The target is the Rieske (2Fe-2S) protein from Microvenator marinus.

Target sequence: MDVDSEHTFYKVCREEEIQENEGKLVHAGTKKLALFLVEGQYYCIQNFCPHAGGFLALGPVEGFIVRCPRHAWGFDMRSGACKTNPRYEANCYPVKTQDGEIWVGLPNSTDPL

Starting minibinder: GGPEDYEKNPRAFFRSIKETWDRFGRRFTLRRARRAYRVGREEFPNFPDLSEEELRRIARELQ

The predicted pose of the binder on its target:
Amino acid sequence: MDVDSEHTFYKVCREEEIQENEGKLVHAGTKKLALFLVEGQYYCIQNFCPHAGGFLALGPVEGFIVRCPRHAWGFDMRSGACKTNPRYEANCYPVKTQDGEIWVGLPNSTDPL
Amino acid sequence: GGPEDYEKNPRAFFRSIKETWDRFGRRFTLRRARRAYRVGREEFPNFPDLSEEELRRIARELQ
């Protein structure tokens, strides 16, 4: 666990545990999130789709868009923006790597977004 | 929870995932069924305990 002024970082998995263009359900503390590897970069968003509760970690990935497996709503993993309905968004979480481990940050003083 | 009670109808859970993957040209394989099962068990407290044979049957029948 690694703490800075804005976030607490949790080790969630090793880099070899995730496949390019595929989501993985991960745990940062007790929080369940969806981790992605796309174009050599890691992204992490909330797992629960804000529309109707599908699991984004199980959705197909095209480019930077993951599609919820319930109604195929598209979310940009870089920003959380919903391509299907701009009034919706998914919370995004910072990701870093160190020594082959992937770490995801949760806000220190508020509920994880 | 979803619009269906996936704990009582786990095939609906797998079918919804398969249908979305199909829309994007991706095949619903046994590996994908196993991943979905693991997530279902973590996310739904009463998700049924499915055997290896049941998972293989679901993946095959949804092809």

All structures and binding changes here are computational predictions, not measurements.

## Mutant 1: Ser16→Asp

Once Ser16→Asp is made in the binder, the predicted interaction stays about as it was. Both side chains only graze the target's Pro69 from helix 2, so the new charge seems to have little to act on. The starting design remains the current lead.

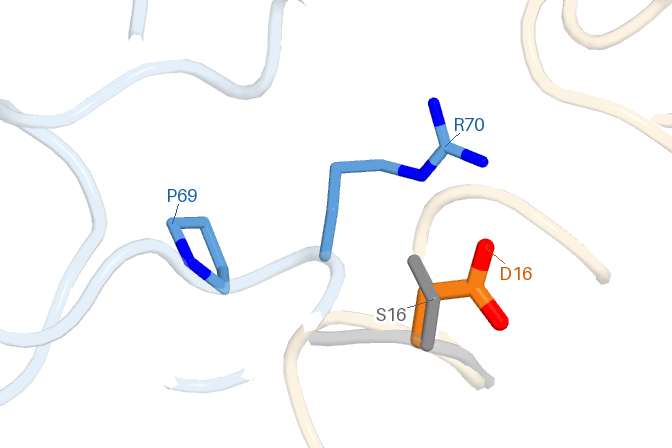
Ser16→Asp beside target Pro69 and Arg70, with the old side chain in gray, the new one in orange and target residues in blue. In every panel, a dashed line is a polar contact in that particular model; the text follows the consensus of the predictions, so the two can differ.

## Mutant 2: Glu4→Leu

Glu4→Leu is predicted to be much like the current lead. The glutamate in helix 1 has no stable contact with the target, and leucine merely brushes target Arg70. The substitution is dropped.

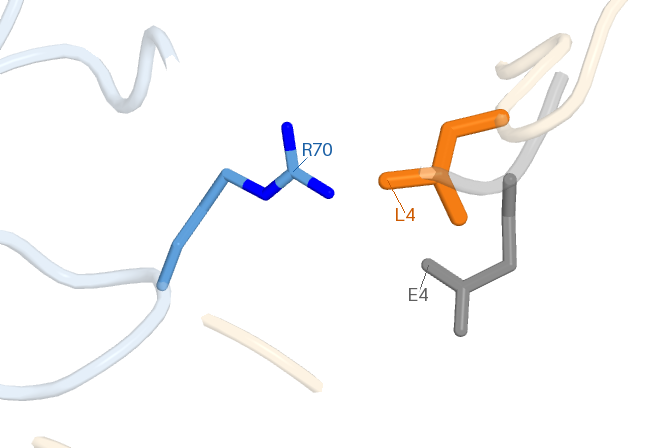
Glu4→Leu with target Arg70.

## Mutant 3: Glu43→Met

Introduced into the current lead, Glu43→Met produces a large gain in predicted binding. From helix 3, glutamate rests against target Lys32 and Phe55 and forms a salt bridge with the lysine. Methionine gives up that bridge, keeps both neighbors and adds target Leu25 and Phe48.

A flexible, nonpolar side chain probably suits this mostly hydrophobic patch better than a carboxylate, which is costly to take out of water. This mutant becomes the current lead.

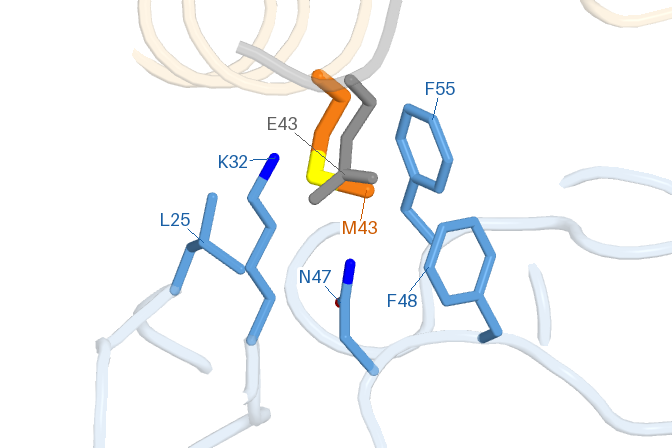
Glu43→Met among target Leu25, Lys32, Phe48 and Phe55.

## Mutant 4: Arg23→Phe and Phe24→Ile

The prediction for Arg23→Phe with Phe24→Ile is a large loss. In helix 2, the new Phe23 reaches target Arg67, where arginine only skimmed target His71 and Ala72. But Phe24 covered target Pro60, Arg67 and Ala72, and isoleucine retains only Pro60.

The binder's Trp21 and Arg26 also lose their hydrogen bonds to the target backbone. Neither substitution can be blamed alone, and both are discarded.

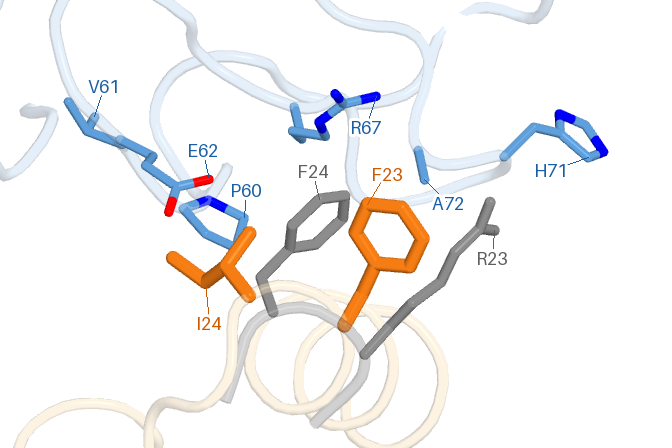
Arg23→Phe and Phe24→Ile near target Pro60, Arg67, His71 and Ala72.

## Mutant 5: Val39→Ile and Met43→Phe

With Val39→Ile and Met43→Phe, modelled engagement with the target fades sharply. Val39 and Met43, both in helix 3, share target Leu25 and Phe55. Two bulkier side chains may overcrowd that patch, but the mutant cannot be placed reliably on the target, so this is a guess. The current lead stands.

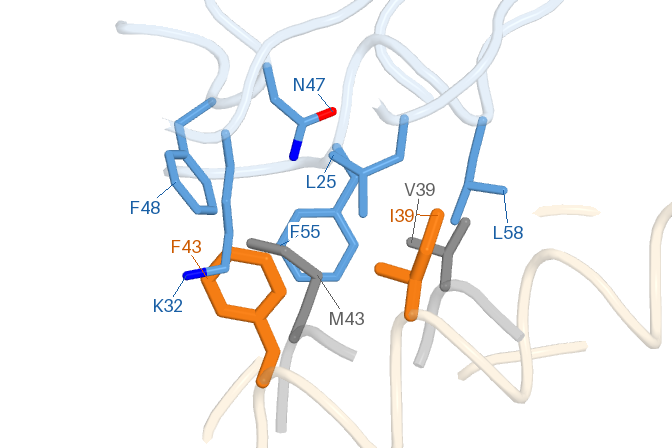
Val39→Ile and Met43→Phe with target Leu25, Lys32, Phe48, Phe55 and Leu58.

## Mutant 6: Pro3→Leu

After Pro3→Leu, computed binding is essentially preserved. Proline, in the binder's opening loop, hardly reaches target Arg70, while leucine settles against both it and target Gly53. The added contact brings no clear benefit, and proline stays.

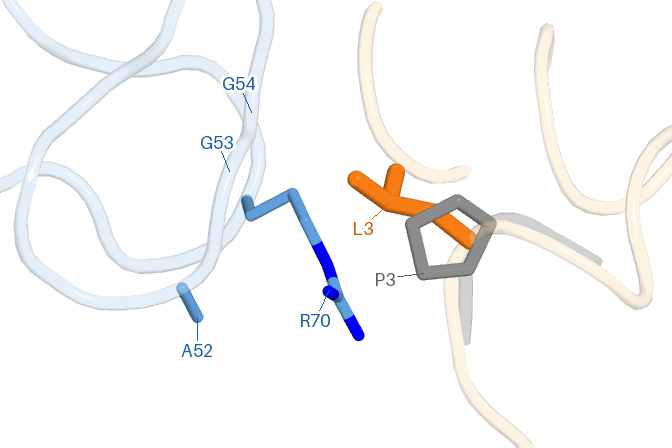
Pro3→Leu near target Gly53 and Arg70.

## Mutant 7: Arg31→Ile

Arg31→Ile is predicted to bind more loosely than the current lead. Arginine in helix 3 forms a salt bridge with target Glu22, whereas isoleucine makes no lasting contact. The binder's Arg35 also loses a hydrogen bond to the backbone of target Ala57.

The missing bridge need not be the cause, since isoleucine branches close to the backbone and may unsettle the helix. It is not kept.

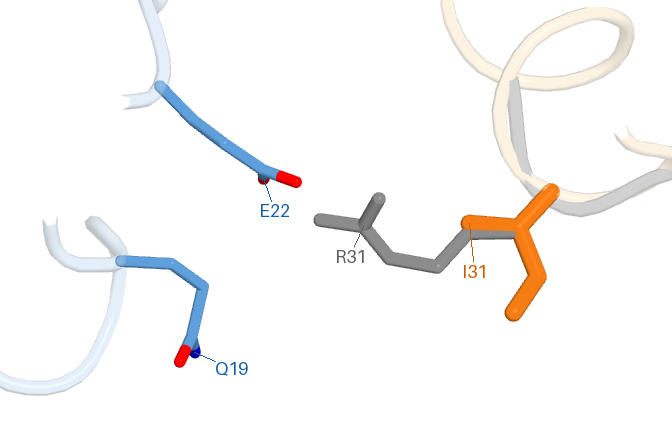
Arg31→Ile with target Gln19 and Glu22.

## Mutant 8: Trp21→Tyr

Placed in the current lead, Trp21→Tyr yields a gain in computed binding. Both helix 2 residues lie against target Gly59 and Pro60 and hydrogen-bond to the backbone of target Leu58. Elsewhere, binder Phe24 leaves target Pro60, and binder Glu42 loses a backbone hydrogen bond with target Lys32. These contacts do not explain the gain, but Tyr21 is carried forward.

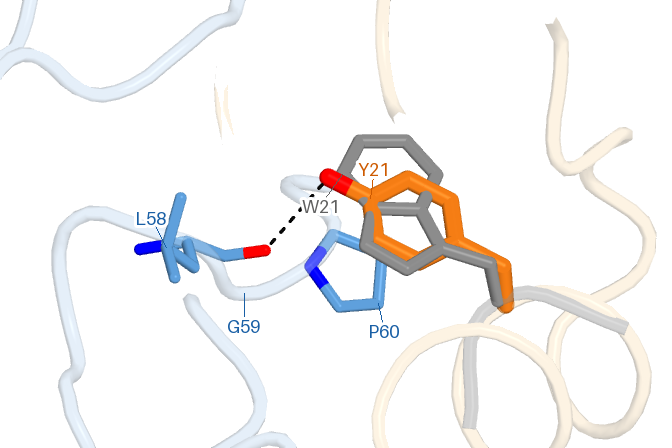
Trp21→Tyr beside target Leu58, Gly59 and Pro60.

## Mutant 9: Tyr21→Arg

For Tyr21→Arg, the computed verdict is a loss. Arginine keeps target Pro60 but gives up Gly59 and the hydrogen bond to Leu58. New contacts elsewhere, including a salt bridge from binder Arg32 to target Glu22, do not compensate. A long, charged side chain may sit poorly against this uncharged stretch, and the current lead keeps tyrosine.

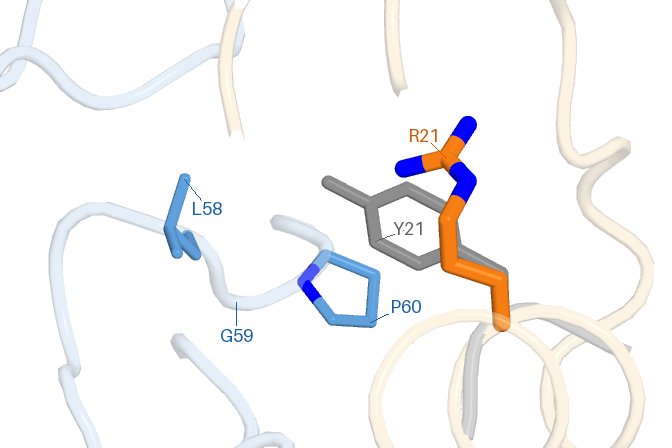
Tyr21→Arg beside target Leu58, Gly59 and Pro60.

## Mutant 10: Arg26→Trp

The Arg26→Trp mutant's predicted hold on the target weakens greatly. From the loop between helices 2 and 3, arginine hydrogen-bonds to the backbone of target Val61. Tryptophan only skims target Pro60 and Val61, suggesting that its rigid ring cannot replace a slender, flexible hydrogen-bond donor. Arginine stays.

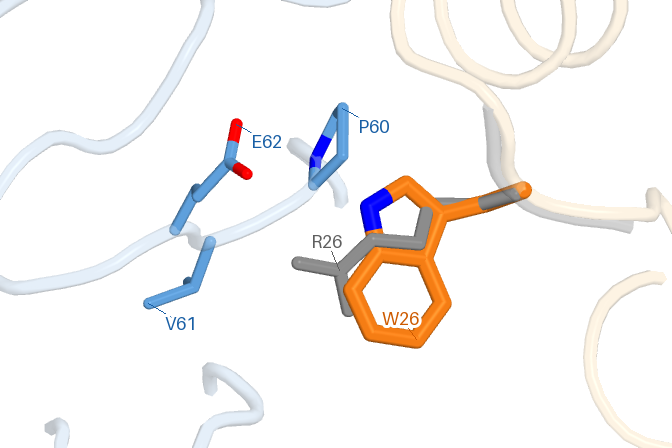
Arg26→Trp near target Pro60, Val61 and Glu62.

## Mutant 11: Glu42→Leu and Phe44→Trp

Once Glu42→Leu and Phe44→Trp are made, the modelled interaction is undermined. Glu42 in helix 3 leans on target Leu25 and His27 and hydrogen-bonds to the histidine, while leucine keeps just a faint touch on Leu25. In the following loop, either ring at position 44 meets target Phe55.

Losing His27 is a plausible cause, though the substitutions are not tested apart. Neither is kept.

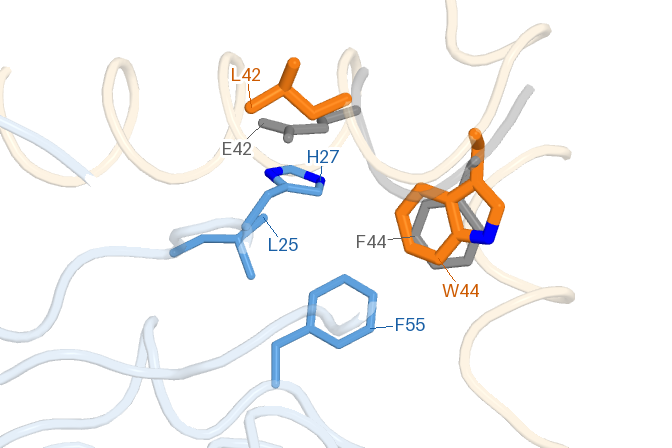
Glu42→Leu and Phe44→Trp with target Leu25, His27 and Phe55.

## Mutant 12: Ser16→Asp and Arg32→Leu

Ser16→Asp with Arg32→Leu is expected to bind more tightly than the current lead. Position 16 still just grazes target Pro69. In helix 3, Leu32 lightly touches target Leu58, where arginine had no stable partner. Farther off, binder Tyr6 gains packing and a hydrogen bond with target Arg70, and binder Tyr21 adds a bond to the backbone of target Gly59.

Asp16 alone made little difference in the starting design, but Leu32 is not tested alone, so the credit stays with the pair. Both join the current lead.

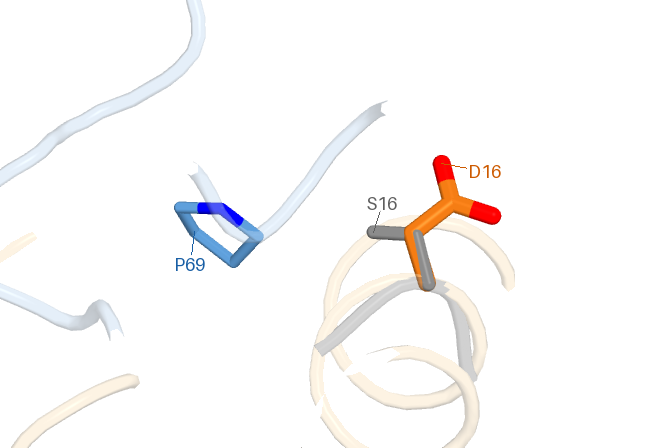
Ser16→Asp beside target Pro69.

## Mutant 13: Thr20→Leu

In the current lead, Thr20→Leu produces no net change in predicted binding. Both side chains fit against target Pro60, Pro69 and Ala72 from helix 2, but leucine loses the hydrogen bond to Pro69's backbone. Other contacts shift too, with binder Phe24 regaining target Pro60 and binder Tyr6 releasing target Arg70. Gains and losses may cancel, and threonine is retained.

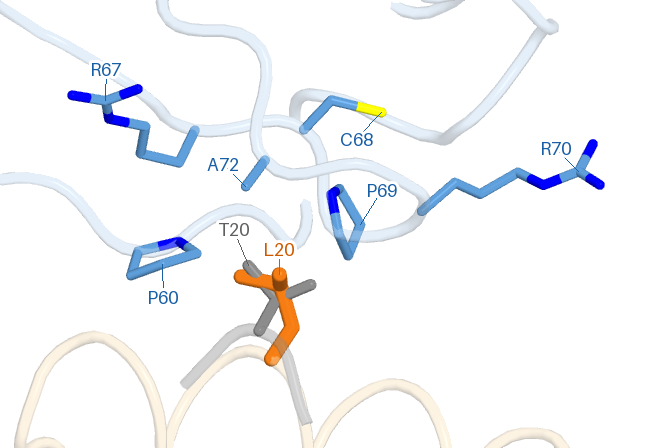
Thr20→Leu among target Pro60, Pro69 and Ala72.

## Mutant 14: Arg35→Glu

The prediction for Arg35→Glu is little change. Arginine in helix 3 forms a salt bridge with target Glu22 and hydrogen-bonds to the target backbone at Gly23 and Ala57. Glutamate instead lies against target Lys24 and Leu58 and bonds to the backbone of target Leu25. These new partners may be why reversing the charge is tolerated. The current lead keeps arginine.

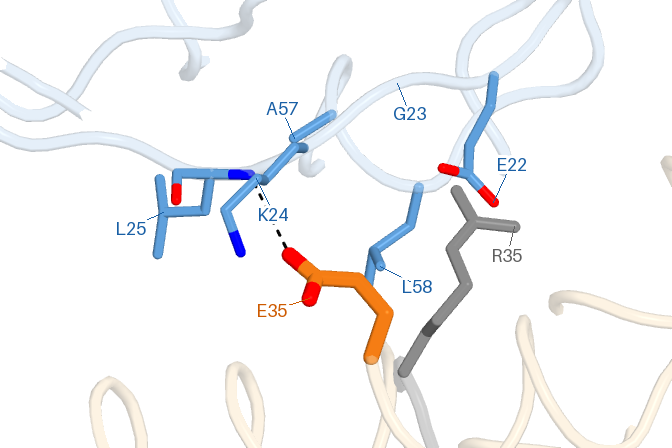
Arg35→Glu with target Glu22, Gly23, Lys24, Leu25, Ala57 and Leu58.

## Mutant 15: Tyr21→Ser and Phe44→Met

With Tyr21→Ser and Phe44→Met, modelled engagement intensifies. Serine gives up tyrosine's hydrogen bonds to the target backbone and scarcely reaches target Pro60, while methionine takes over the contact with target Phe55.

Around them, binder Arg26 moves its hydrogen bond from the backbone of target Val61 to that of Leu58, binder Phe24 regains target Pro60, and binder Asp5 forms a salt bridge with target Arg70. A smaller residue at 21 may let its neighbors settle in, although either substitution could be responsible. Both are carried forward.

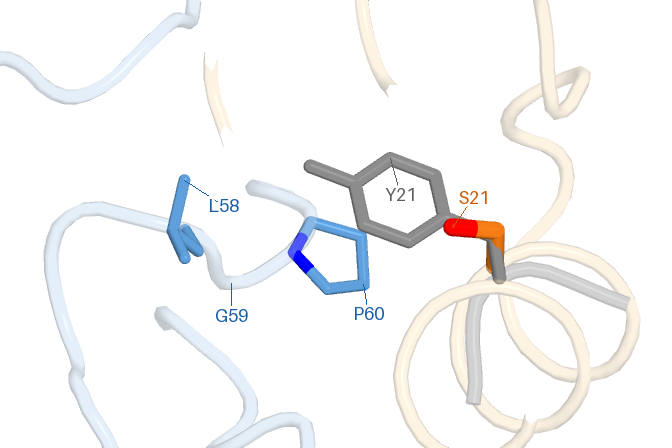
Tyr21→Ser beside target Leu58, Gly59 and Pro60.

## Mutant 16: Arg31→Ala

Once Arg31→Ala is made, predicted binding holds about level. Alanine loses the salt bridge to target Glu22 and adds no contact, so the bridge appears dispensable. Alanine also favors helices, which fits the idea that isoleucine's shape was the earlier problem, though the binder has changed since. The current lead stands.

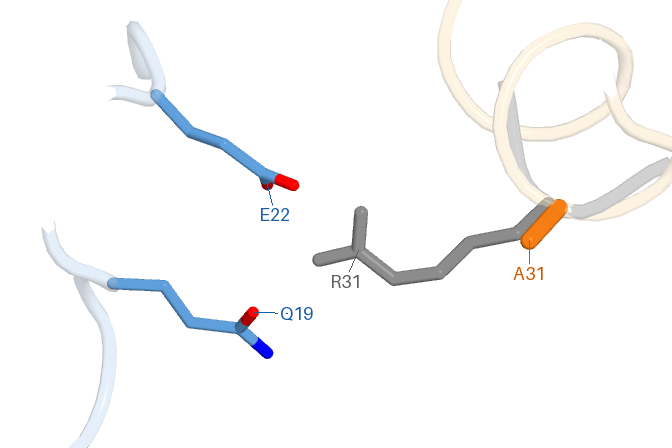
Arg31→Ala with target Gln19 and Glu22.

## Mutant 17: Phe24→Tyr and Arg31→Lys

Phe24→Tyr with Arg31→Lys is computed to be nearly indistinguishable from the current lead. Tyrosine keeps a ring against target Pro60 and Arg67 but loses Ala72, and lysine does not maintain the bridge to target Glu22. Retaining the ring may be enough here. Neither substitution is adopted.

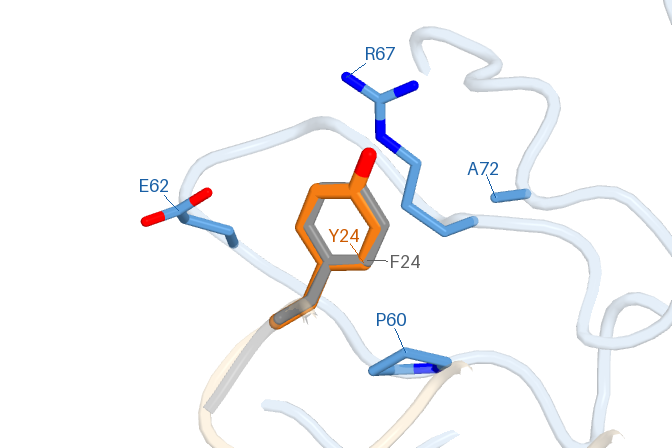
Phe24→Tyr near target Pro60, Glu62, Arg67 and Ala72.

## Mutant 18: Arg31→Lys

Introduced alone, Arg31→Lys leaves predicted binding about the same. Despite its positive charge, lysine finds no stable partner on the target, again suggesting that the bridge to target Glu22 matters little. Arginine stays.

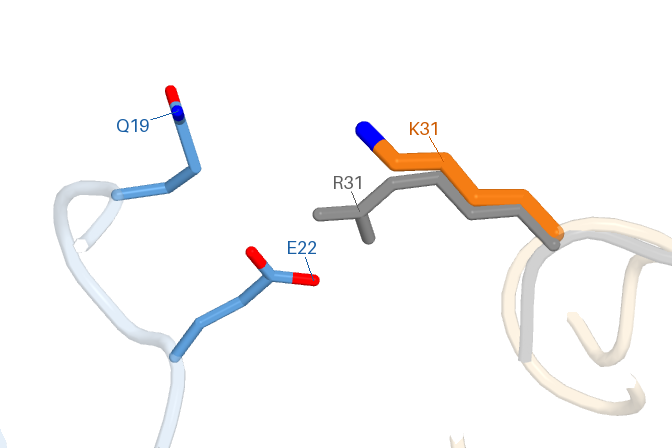
Arg31→Lys with target Gln19 and Glu22.

## The final design

The best design is mutant 15, which carries Ser16→Asp, Trp21→Ser, Arg32→Leu, Glu43→Met and Phe44→Met relative to the start. It is predicted to bind far better than the starting design, and its interface is modelled with confidence.

Final sequence: GGPEDYEKNPRAFFRDIKETSDRFGRRFTLRLARRAYRVGREMMPNFPDLSEEELRRIARELQ

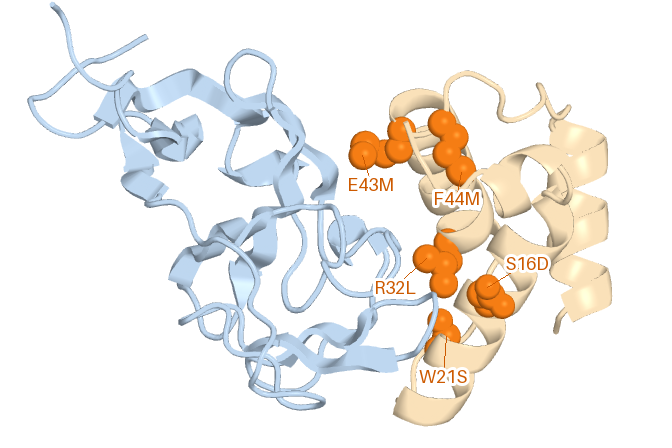
The final complex, with the target in pale blue, the binder in pale orange and side chains that differ from the start as orange spheres.

## What this target wants

The predictions favor nonpolar side chains over the target's Leu25, Phe48, Phe55 and Leu58. The binder covers this patch with Phe13, Ala36, Val39, Met43 and Met44, and flexible methionine at 43 gives the clearest gain from a single substitution. A second patch, around target Pro60, Arg67, Pro69 and Ala72, takes binder Ile17, Thr20 and Phe24. Leucine is tolerated at 20, and an aromatic ring appears preferable at 24.

Among the binder's polar residues, the predictions favor Arg26 bonding to the target backbone and, less certainly, Glu42 bonding to target His27. The salt bridges from positions 31 and 35 to target Glu22 each look optional. Position 21 does better with tyrosine than tryptophan, and better again with serine when Met44 accompanies it.

The models disfavor arginine at 21, tryptophan at 26 and isoleucine at 31, along with the pairs Phe23 and Ile24, Ile39 and Phe43, and Leu42 and Trp44.